Student: What is the target, and where is its site?

Tutor: It is a tail fiber assembly protein from Pseudomonas. The site spans strands and loops near its N-terminus, plus a neighbouring helical stretch.

Student: The target's sequence is: MEGFVITETSWAPYTESRGILDGETFVEEIPQWLIENLAKLDAERESRSLLSARMTVASDVIQPLQDDFDIEEISDENQAKLKAWKKYRSALGKTPERVGWPVTPDWPPLPEVGLA

The starting minibinder, 73 residues long, is: MSEEEYFEEQARAFKKMLKFTRPTDKEARRKLFRAFTQMQDAMANGIWAYLKYNHEEGEFEVYYRKKPEEEEE

Structure prediction before any mutation:
């Protein structure tokens, strides 16, 4: 008997020695609805990972600028940079709420402040 | 079922998992091979192991069964 065992979020090849576990259904071929659901789960995980990485980069830029602002030692140029990067990080945080998530996320553009 | 038949089943299952792991997804492929090594270690200790990919967590799960020849009547 050739095929797969599936749940709503998983599949594995069927083998006689493995059998069918609780909650699994045998199918001869992985159905299209599962392929689509798995693609969305994969995209969610991948997009969350990229979001986390981009949030970290933004936070690393913001932190020293915020410290300078807090102690009233920030230049006008760096205050503008701080504001631009904070706007970017705020938009990043809202990316999961925008149309296209998670398959084609609507990423905000990088701030242009700091270009030569 | 014999150990040879079990190994042949798992080789076919591994090929199916490779087909469903995108070639450009190097991380998933690394995880697949790592999990397969874990299976081989279990098999060296007389334990039959099986793979399942959890798409929500992006991880291969390994689970274990006793060999059929060790079952009581």
């Amino acid at each position: 008997m050739e095929g797969f065992v599936i749940t709503e979020t998983s599949w594995a090849p069927y083998t006689e020695s493995r059998g069918i576990l609780d909650g699994e259904t045998f199918v001869e071929e992985i159905p299209q609805w599962l392929i689509e659901n798995l693609a969305k789960l994969d995209a969610e995980r991948e997009s969350r990972s990229l979001l986390s990485a981009r949030m970290t980069v933004a936070s690393d830029v913001i932190q020293p600028l915020q410290d300078d602002f807090d102690i009233e030692e920030i230049s006008d140029e760096n205050q503008a940079k701080l504001k631009a990067w904070k706007k970017y990080r705020s938009a990043l945080g809202k990316t999961p709420e925008r149309v296209g998530w998670p398959v084609t996320p609507d990423w905000p553009p990088l701030p242009e402040v700091g270009l030569a | 079922m014999s150990e040879e038949e079990y190994f042949e089943e798992q080789a076919r299952a591994f090929k199916k998992m490779l087909k469903f792991t995108r070639p450009t997804d190097k991380e998933a492929r690394r995880k697949l091979f790592r999990a397969f090594t874990q299976m081989q270690d279990a098999m060296a200790n007389g334990i039959w192991a099986y793979l399942k990919y959890n798409h929500e967590e992006g991880e291969f799960e390994v689970y274990y069964r006793k060999k059929p020849e060790e079952e009581e009547e």

Tutor: All structures and binding outcomes here are computational predictions, and none has been measured. Each design is built on, and compared with, the best so far, called the template. The starting template has no reliable placement on the target.

Student: What does Y6F+E9K+F20Y do?

Tutor: It comes out behind in the prediction. These replacements in the binder's first helix remove a hydroxyl, reverse a charge and add a hydroxyl. Neither design docks reliably, so contacts cannot explain the loss.

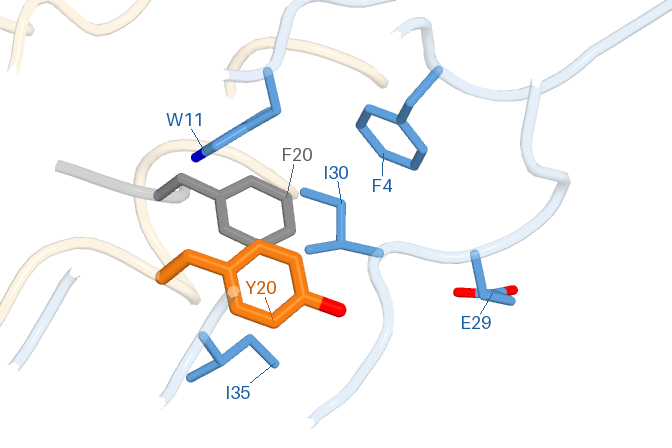
F20Y near target Phe4, Trp11 and Ile30, with the old side chain gray, the new one orange and target residues blue. Here and below, any dashes link polar atoms that lie close in one sampled model; only those that persist from model to model count as bonds in the text.

Student: And Y50Q+G58E?

Tutor: That is a predicted loss. The binder's first strand gives up an aromatic ring and its second trades glycine for an acid, while docking stays uncertain.

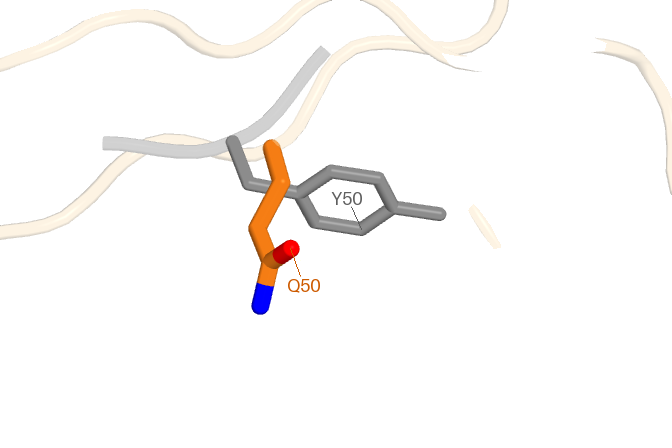
Y50Q, with the old binder overlaid on the new placement and no target residue near enough to draw.

Student: How about A13K+E56P?

Tutor: The pair is predicted to diminish binding. With a long, positive side chain in the first helix and proline in a loop, the binder still finds no settled position.

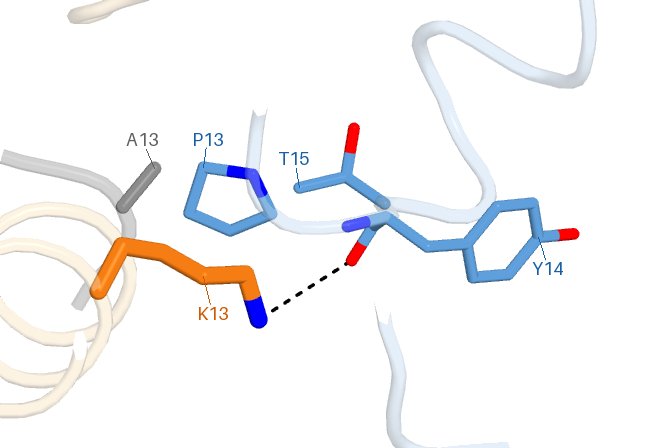
A13K beside target Pro13, Tyr14 and Thr15.

Student: What happens with F20L+W48V?

Tutor: It falls behind in the prediction. Both aromatic side chains become smaller aliphatic ones, but there is no dependable interface to interpret.

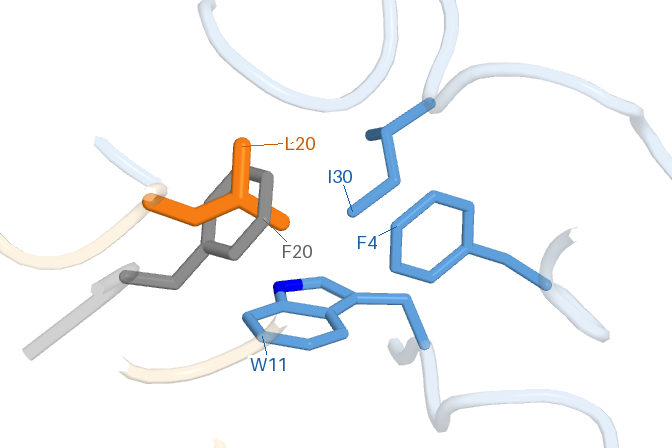
F20L near target Phe4, Trp11 and Ile30.

Student: And E9D+W48Q+Y63L?

Tutor: This gives a predicted loss. The binder's acid shortens and each strand loses an aromatic side chain, with placement still unresolved.

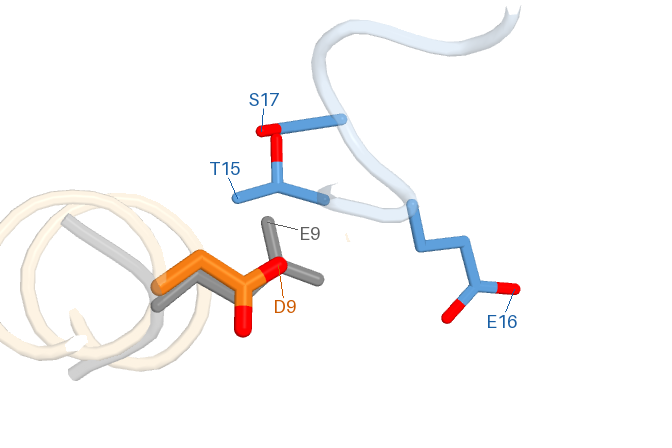
E9D beside target Thr15, Glu16 and Ser17.

Student: What about F20I+Y53F?

Tutor: It comes out ahead in the prediction and becomes the template. The binder now docks convincingly, with Ile20 against target Phe4 and Trp11, and its Phe53 grazing target Thr9, Ser10 and Trp11. Branched isoleucine may fit that hydrophobic patch well, though either replacement could be responsible.

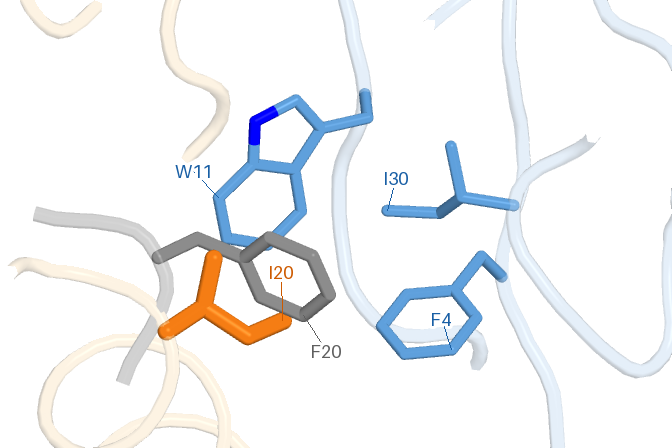
F20I near target Phe4, Trp11 and Ile30.

Student: How does E9V+E56V fare?

Tutor: It brings a large predicted loss, and docking becomes uncertain. In the template, binder Glu9 hydrogen-bonds to target Ser17 and the backbone of Glu16 and Ser17, whereas binder Glu56 only brushes the target. Valine's side chain cannot make those bonds, so position 9 is the likelier cause.

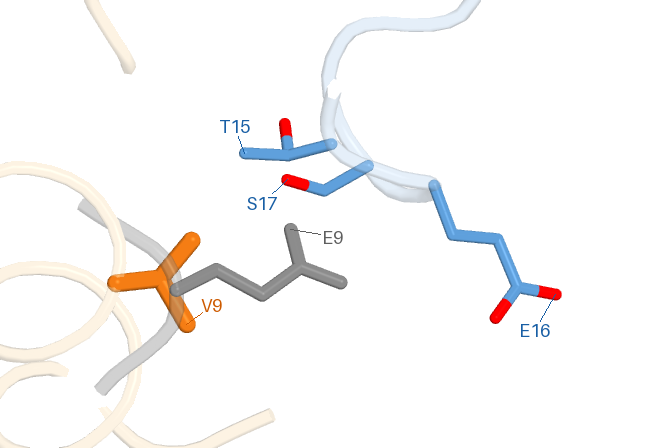
E9V beside target Thr15, Glu16 and Ser17.

Student: And W48Y+G58D?

Tutor: That design comes out far behind in the prediction, without a reliable placement. Binder Trp48 rests against target Ser17 in the template, and binder Gly58 lies by target Arg45. A smaller ring might lose packing, or aspartate might strain a backbone suited to glycine.

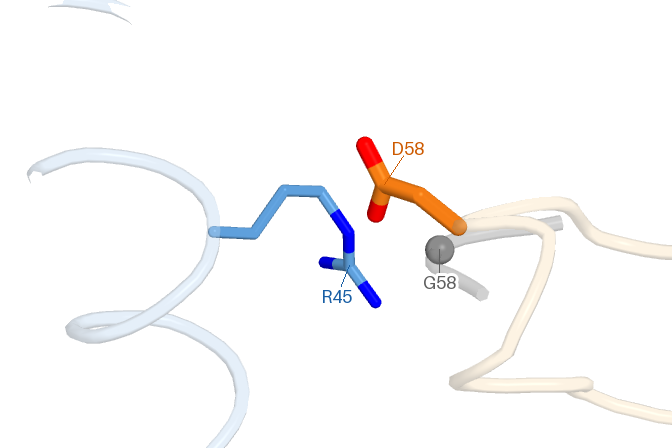
G58D near target Arg45.

Student: What does E9R+E56R+E57Q do?

Tutor: It is predicted to diminish binding sharply, leaving no clear docking. Arginine probably disrupts binder Glu9's hydrogen bonds, and making the binder's acidic loop more positive may be unfavorable beside target Arg45.

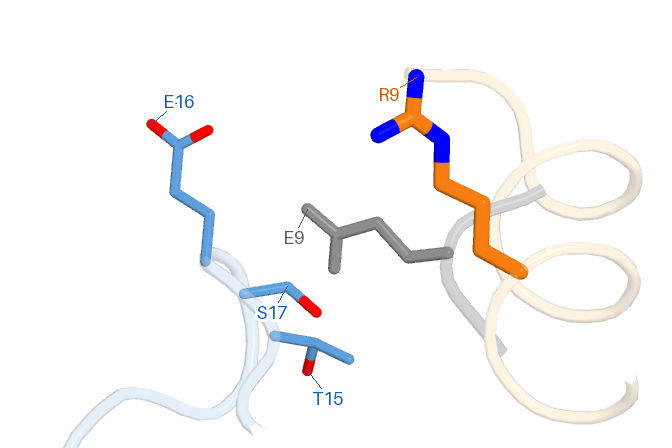
E9R overlaid on the earlier design's placement, with target Thr15, Glu16 and Ser17.

Student: And E56K+K67S+E72N?

Tutor: The predicted loss is large, and the placement unreliable. Binder Lys67 and Glu72 make no consistent contact in the template, while its Glu56 skims target Thr9, Leu41 and Arg45. Lysine might repel that arginine, but such light contacts explain little.

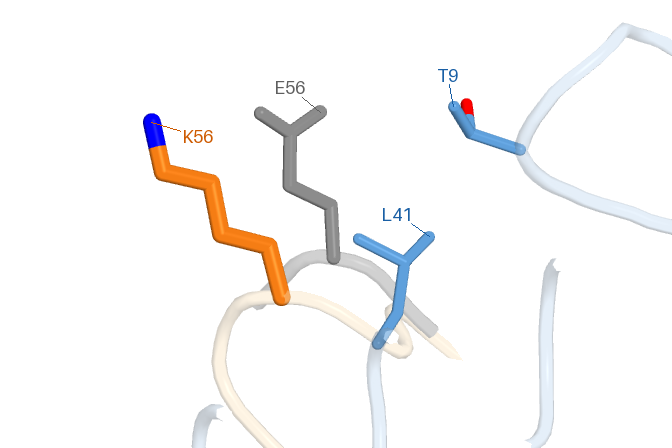
E56K near target Thr9 and Leu41.

Student: How about N54E+G58Q+Y63F?

Tutor: It lands far behind in the prediction and no longer docks dependably. In the template, binder Asn54 grazes target Thr9, and binder Tyr63 leans on target Leu21. Binder Gly58 is replaced again, hinting that its flexibility matters, though nothing isolates it.

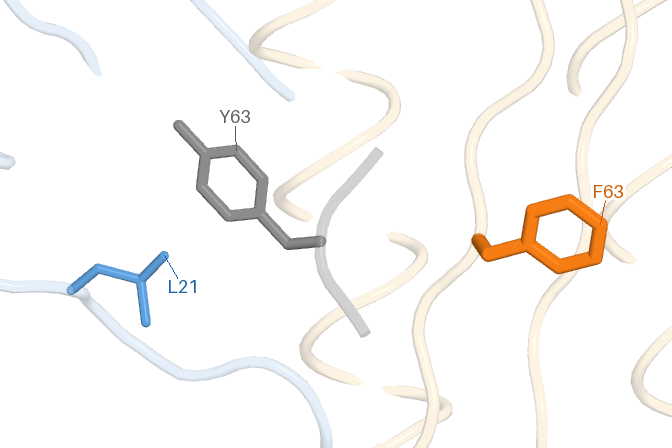
Y63F overlaid on the earlier design's placement, with target Leu21.

Student: What happens with K16F+F53L?

Tutor: A large predicted loss follows, with docking unresolved. Binder Lys16 forms a salt bridge with target Glu2 and lies against Pro13 in the template. Phenylalanine cannot keep that charge pairing, and losing the binder's ring at 53 may also contribute.

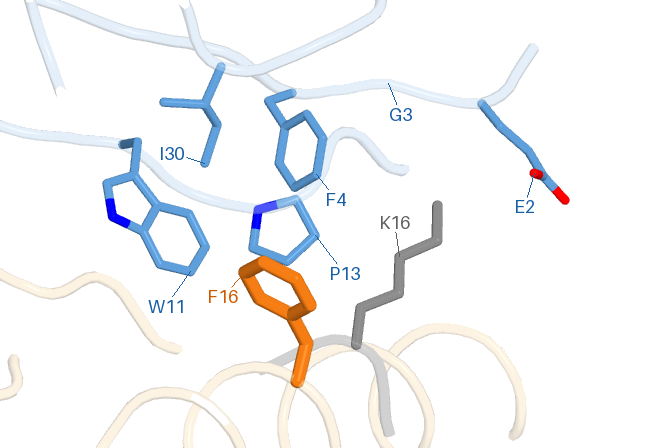
K16F among target Glu2, Phe4, Trp11 and Pro13.

Student: And K52R+Y63I?

Tutor: This is a predicted gain, and both replacements join the template. Like the lysine, binder Arg52 sits against target Ser10 and Ala12, close to positive Arg18, but it adds a salt bridge to target Glu24, plausibly through its longer reach. Binder Ile63 keeps the contact with target Leu21, which binder Arg65 now touches too. Either replacement may contribute.

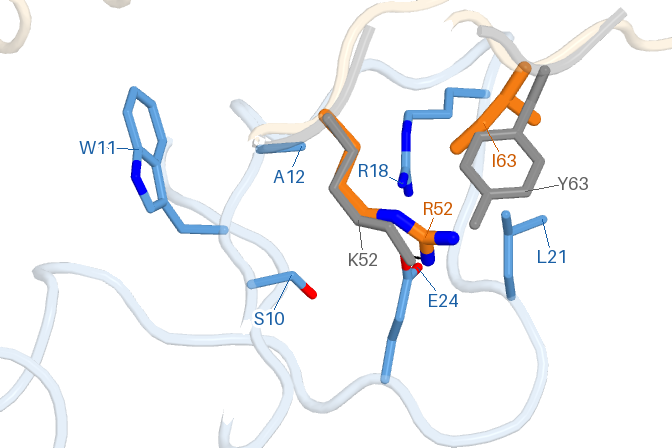
K52R+Y63I with target Ser10, Ala12, Arg18, Leu21 and Glu24.

Student: What about E9D+L51F+H55Y?

Tutor: Together they are predicted to diminish binding greatly, and the placement becomes doubtful. In the template, binder Glu9 hydrogen-bonds to target Thr15 and Ser17, and binder His55 to target Trp11 and Asp42. Aspartate may fall short, while the bulkier residues at 51 and 55 may crowd the interface.

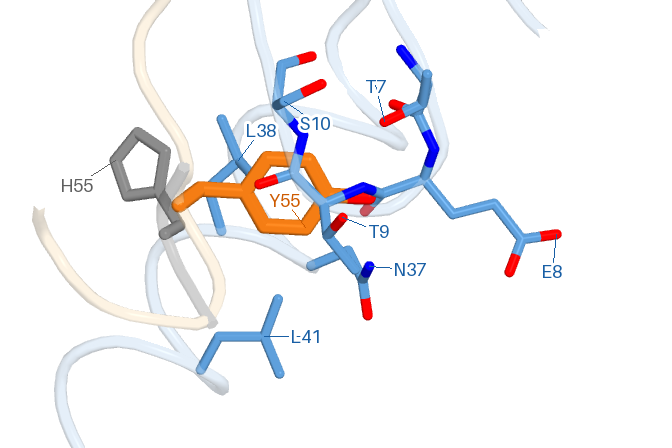
H55Y overlaid on the earlier design's placement, with target Thr9, Asn37, Leu38 and Leu41.

Student: How does H55M+E57W fare?

Tutor: It comes out about level in the prediction, so the template stays. Binder Met55 loses histidine's hydrogen bonds to target Trp11 and Asp42, but keeps the backbone bonds and nestles against target Leu34, Leu38 and Leu41. Hydrophobic packing may compensate. Binder Trp57, like the glutamate, only brushes target Arg45.

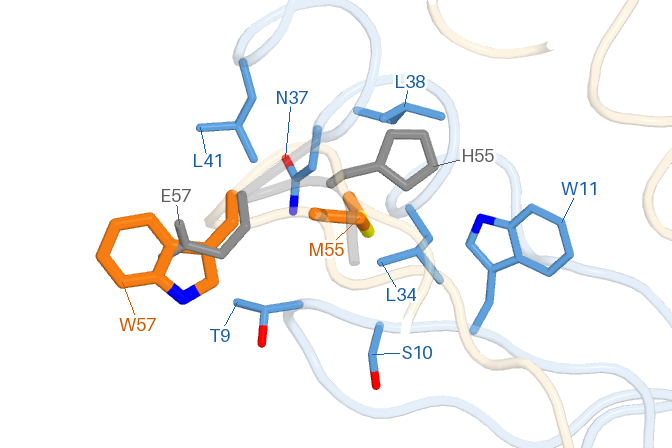
H55M+E57W with target Thr9, Trp11, Leu34, Leu38 and Leu41.

Student: And A13M+L51A?

Tutor: That design comes out behind in the prediction. Binder Met13 touches target Pro13 as alanine does, while binder Ala51 loses leucine's light contact with it. Binder Glu9 also loses its bonds to the backbone of target Glu16 and Ser17, suggesting that the helix shifts.

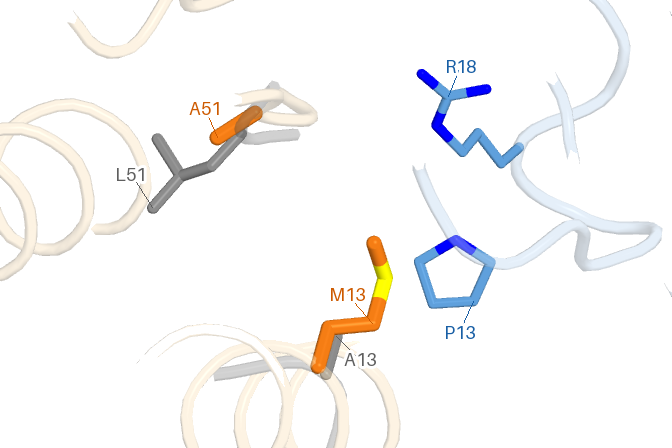
A13M+L51A with target Pro13 and Arg18, the old binder overlaid on the new placement.

Student: What does R52Q+E56L do?

Tutor: Predicted binding is essentially unchanged, and the template stands. Binder Gln52 gives up the salt bridge to target Glu24 but hydrogen-bonds to target Arg18 instead of placing a like charge near it, perhaps an even trade. Binder Leu56 keeps the contact with target Thr9, although binder His55 loses its side-chain hydrogen bonds.

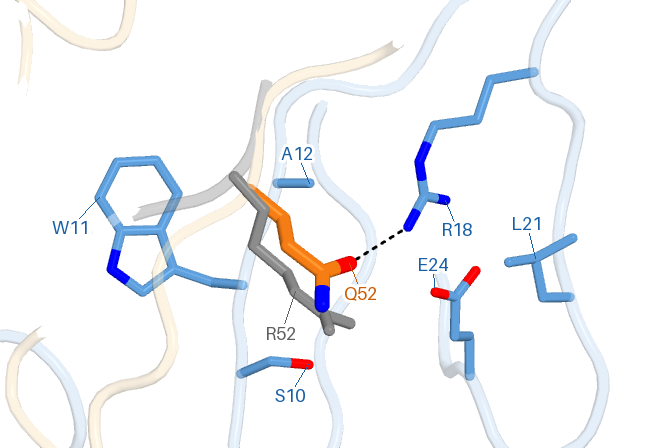
R52Q with target Ser10, Ala12, Arg18 and Glu24.

Student: And K16R+F36I+F60I?

Tutor: It yields a large predicted gain and becomes the template. Binder Arg16 keeps the salt bridge to target Glu2, lies against Phe4 rather than Pro13, and adds hydrogen bonds to the target backbone at Gly3 and Tyr14. Its broad guanidinium group plausibly ties these segments together. Binder Arg12 also pairs with target Glu2, and binder Ile20 reaches target Ile30. Positions 36 and 60 make no lasting target contact before or after, but could adjust the binder's fold, so Arg16 cannot take sole credit.

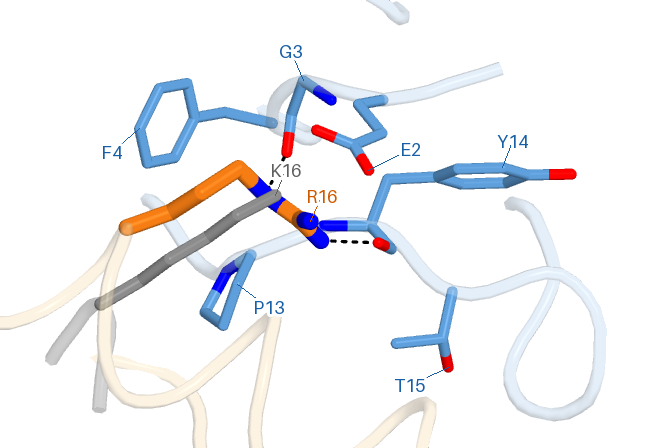
K16R with target Glu2, Gly3, Phe4, Pro13 and Tyr14.

Student: Which design is best overall?

Tutor: The one carrying K16R+F20I+F36I+K52R+Y53F+F60I+Y63I, which comes out far ahead of the start in the prediction and has a confidently modelled interface. Its sequence is: MSEEEYFEEQARAFKRMLKITRPTDKEARRKLFRAITQMQDAMANGIWAYLRFNHEEGEIEVIYRKKPEEEEE

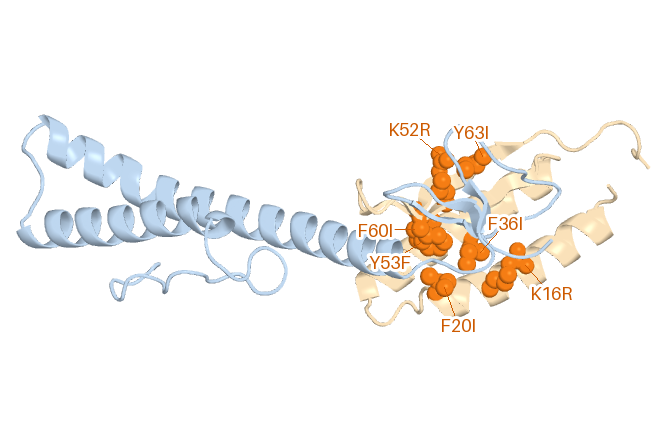
The whole final complex, with the target pale blue, the binder pale orange and side chains that differ from the start as orange spheres.

Student: So what does this target want from a binder?

Tutor: The predictions favor a hydrophobic center bordered by well-placed polar groups, although every replacement comes with others, so individual roles are inferred. On the binder's first helix, that means isoleucine at 20 against target Phe4, Trp11 and Ile30, arginine at 16 for target Glu2 and the nearby backbone, and glutamate at 9 for target Thr15 and Ser17.

On the binder's strands, they favor phenylalanine at 53, pairing backbone to backbone with target Trp11, and isoleucine at 63 against target Leu21. Arginine at 52 reaches target Glu24, and histidine at loop position 55 meets target Trp11 and Asp42, though glutamine and methionine, respectively, appear tolerable.

The predictions discourage replacing binder Glu9, Trp48 or Gly58, removing the positive charge at 16, putting one at 56, or enlarging Ala13.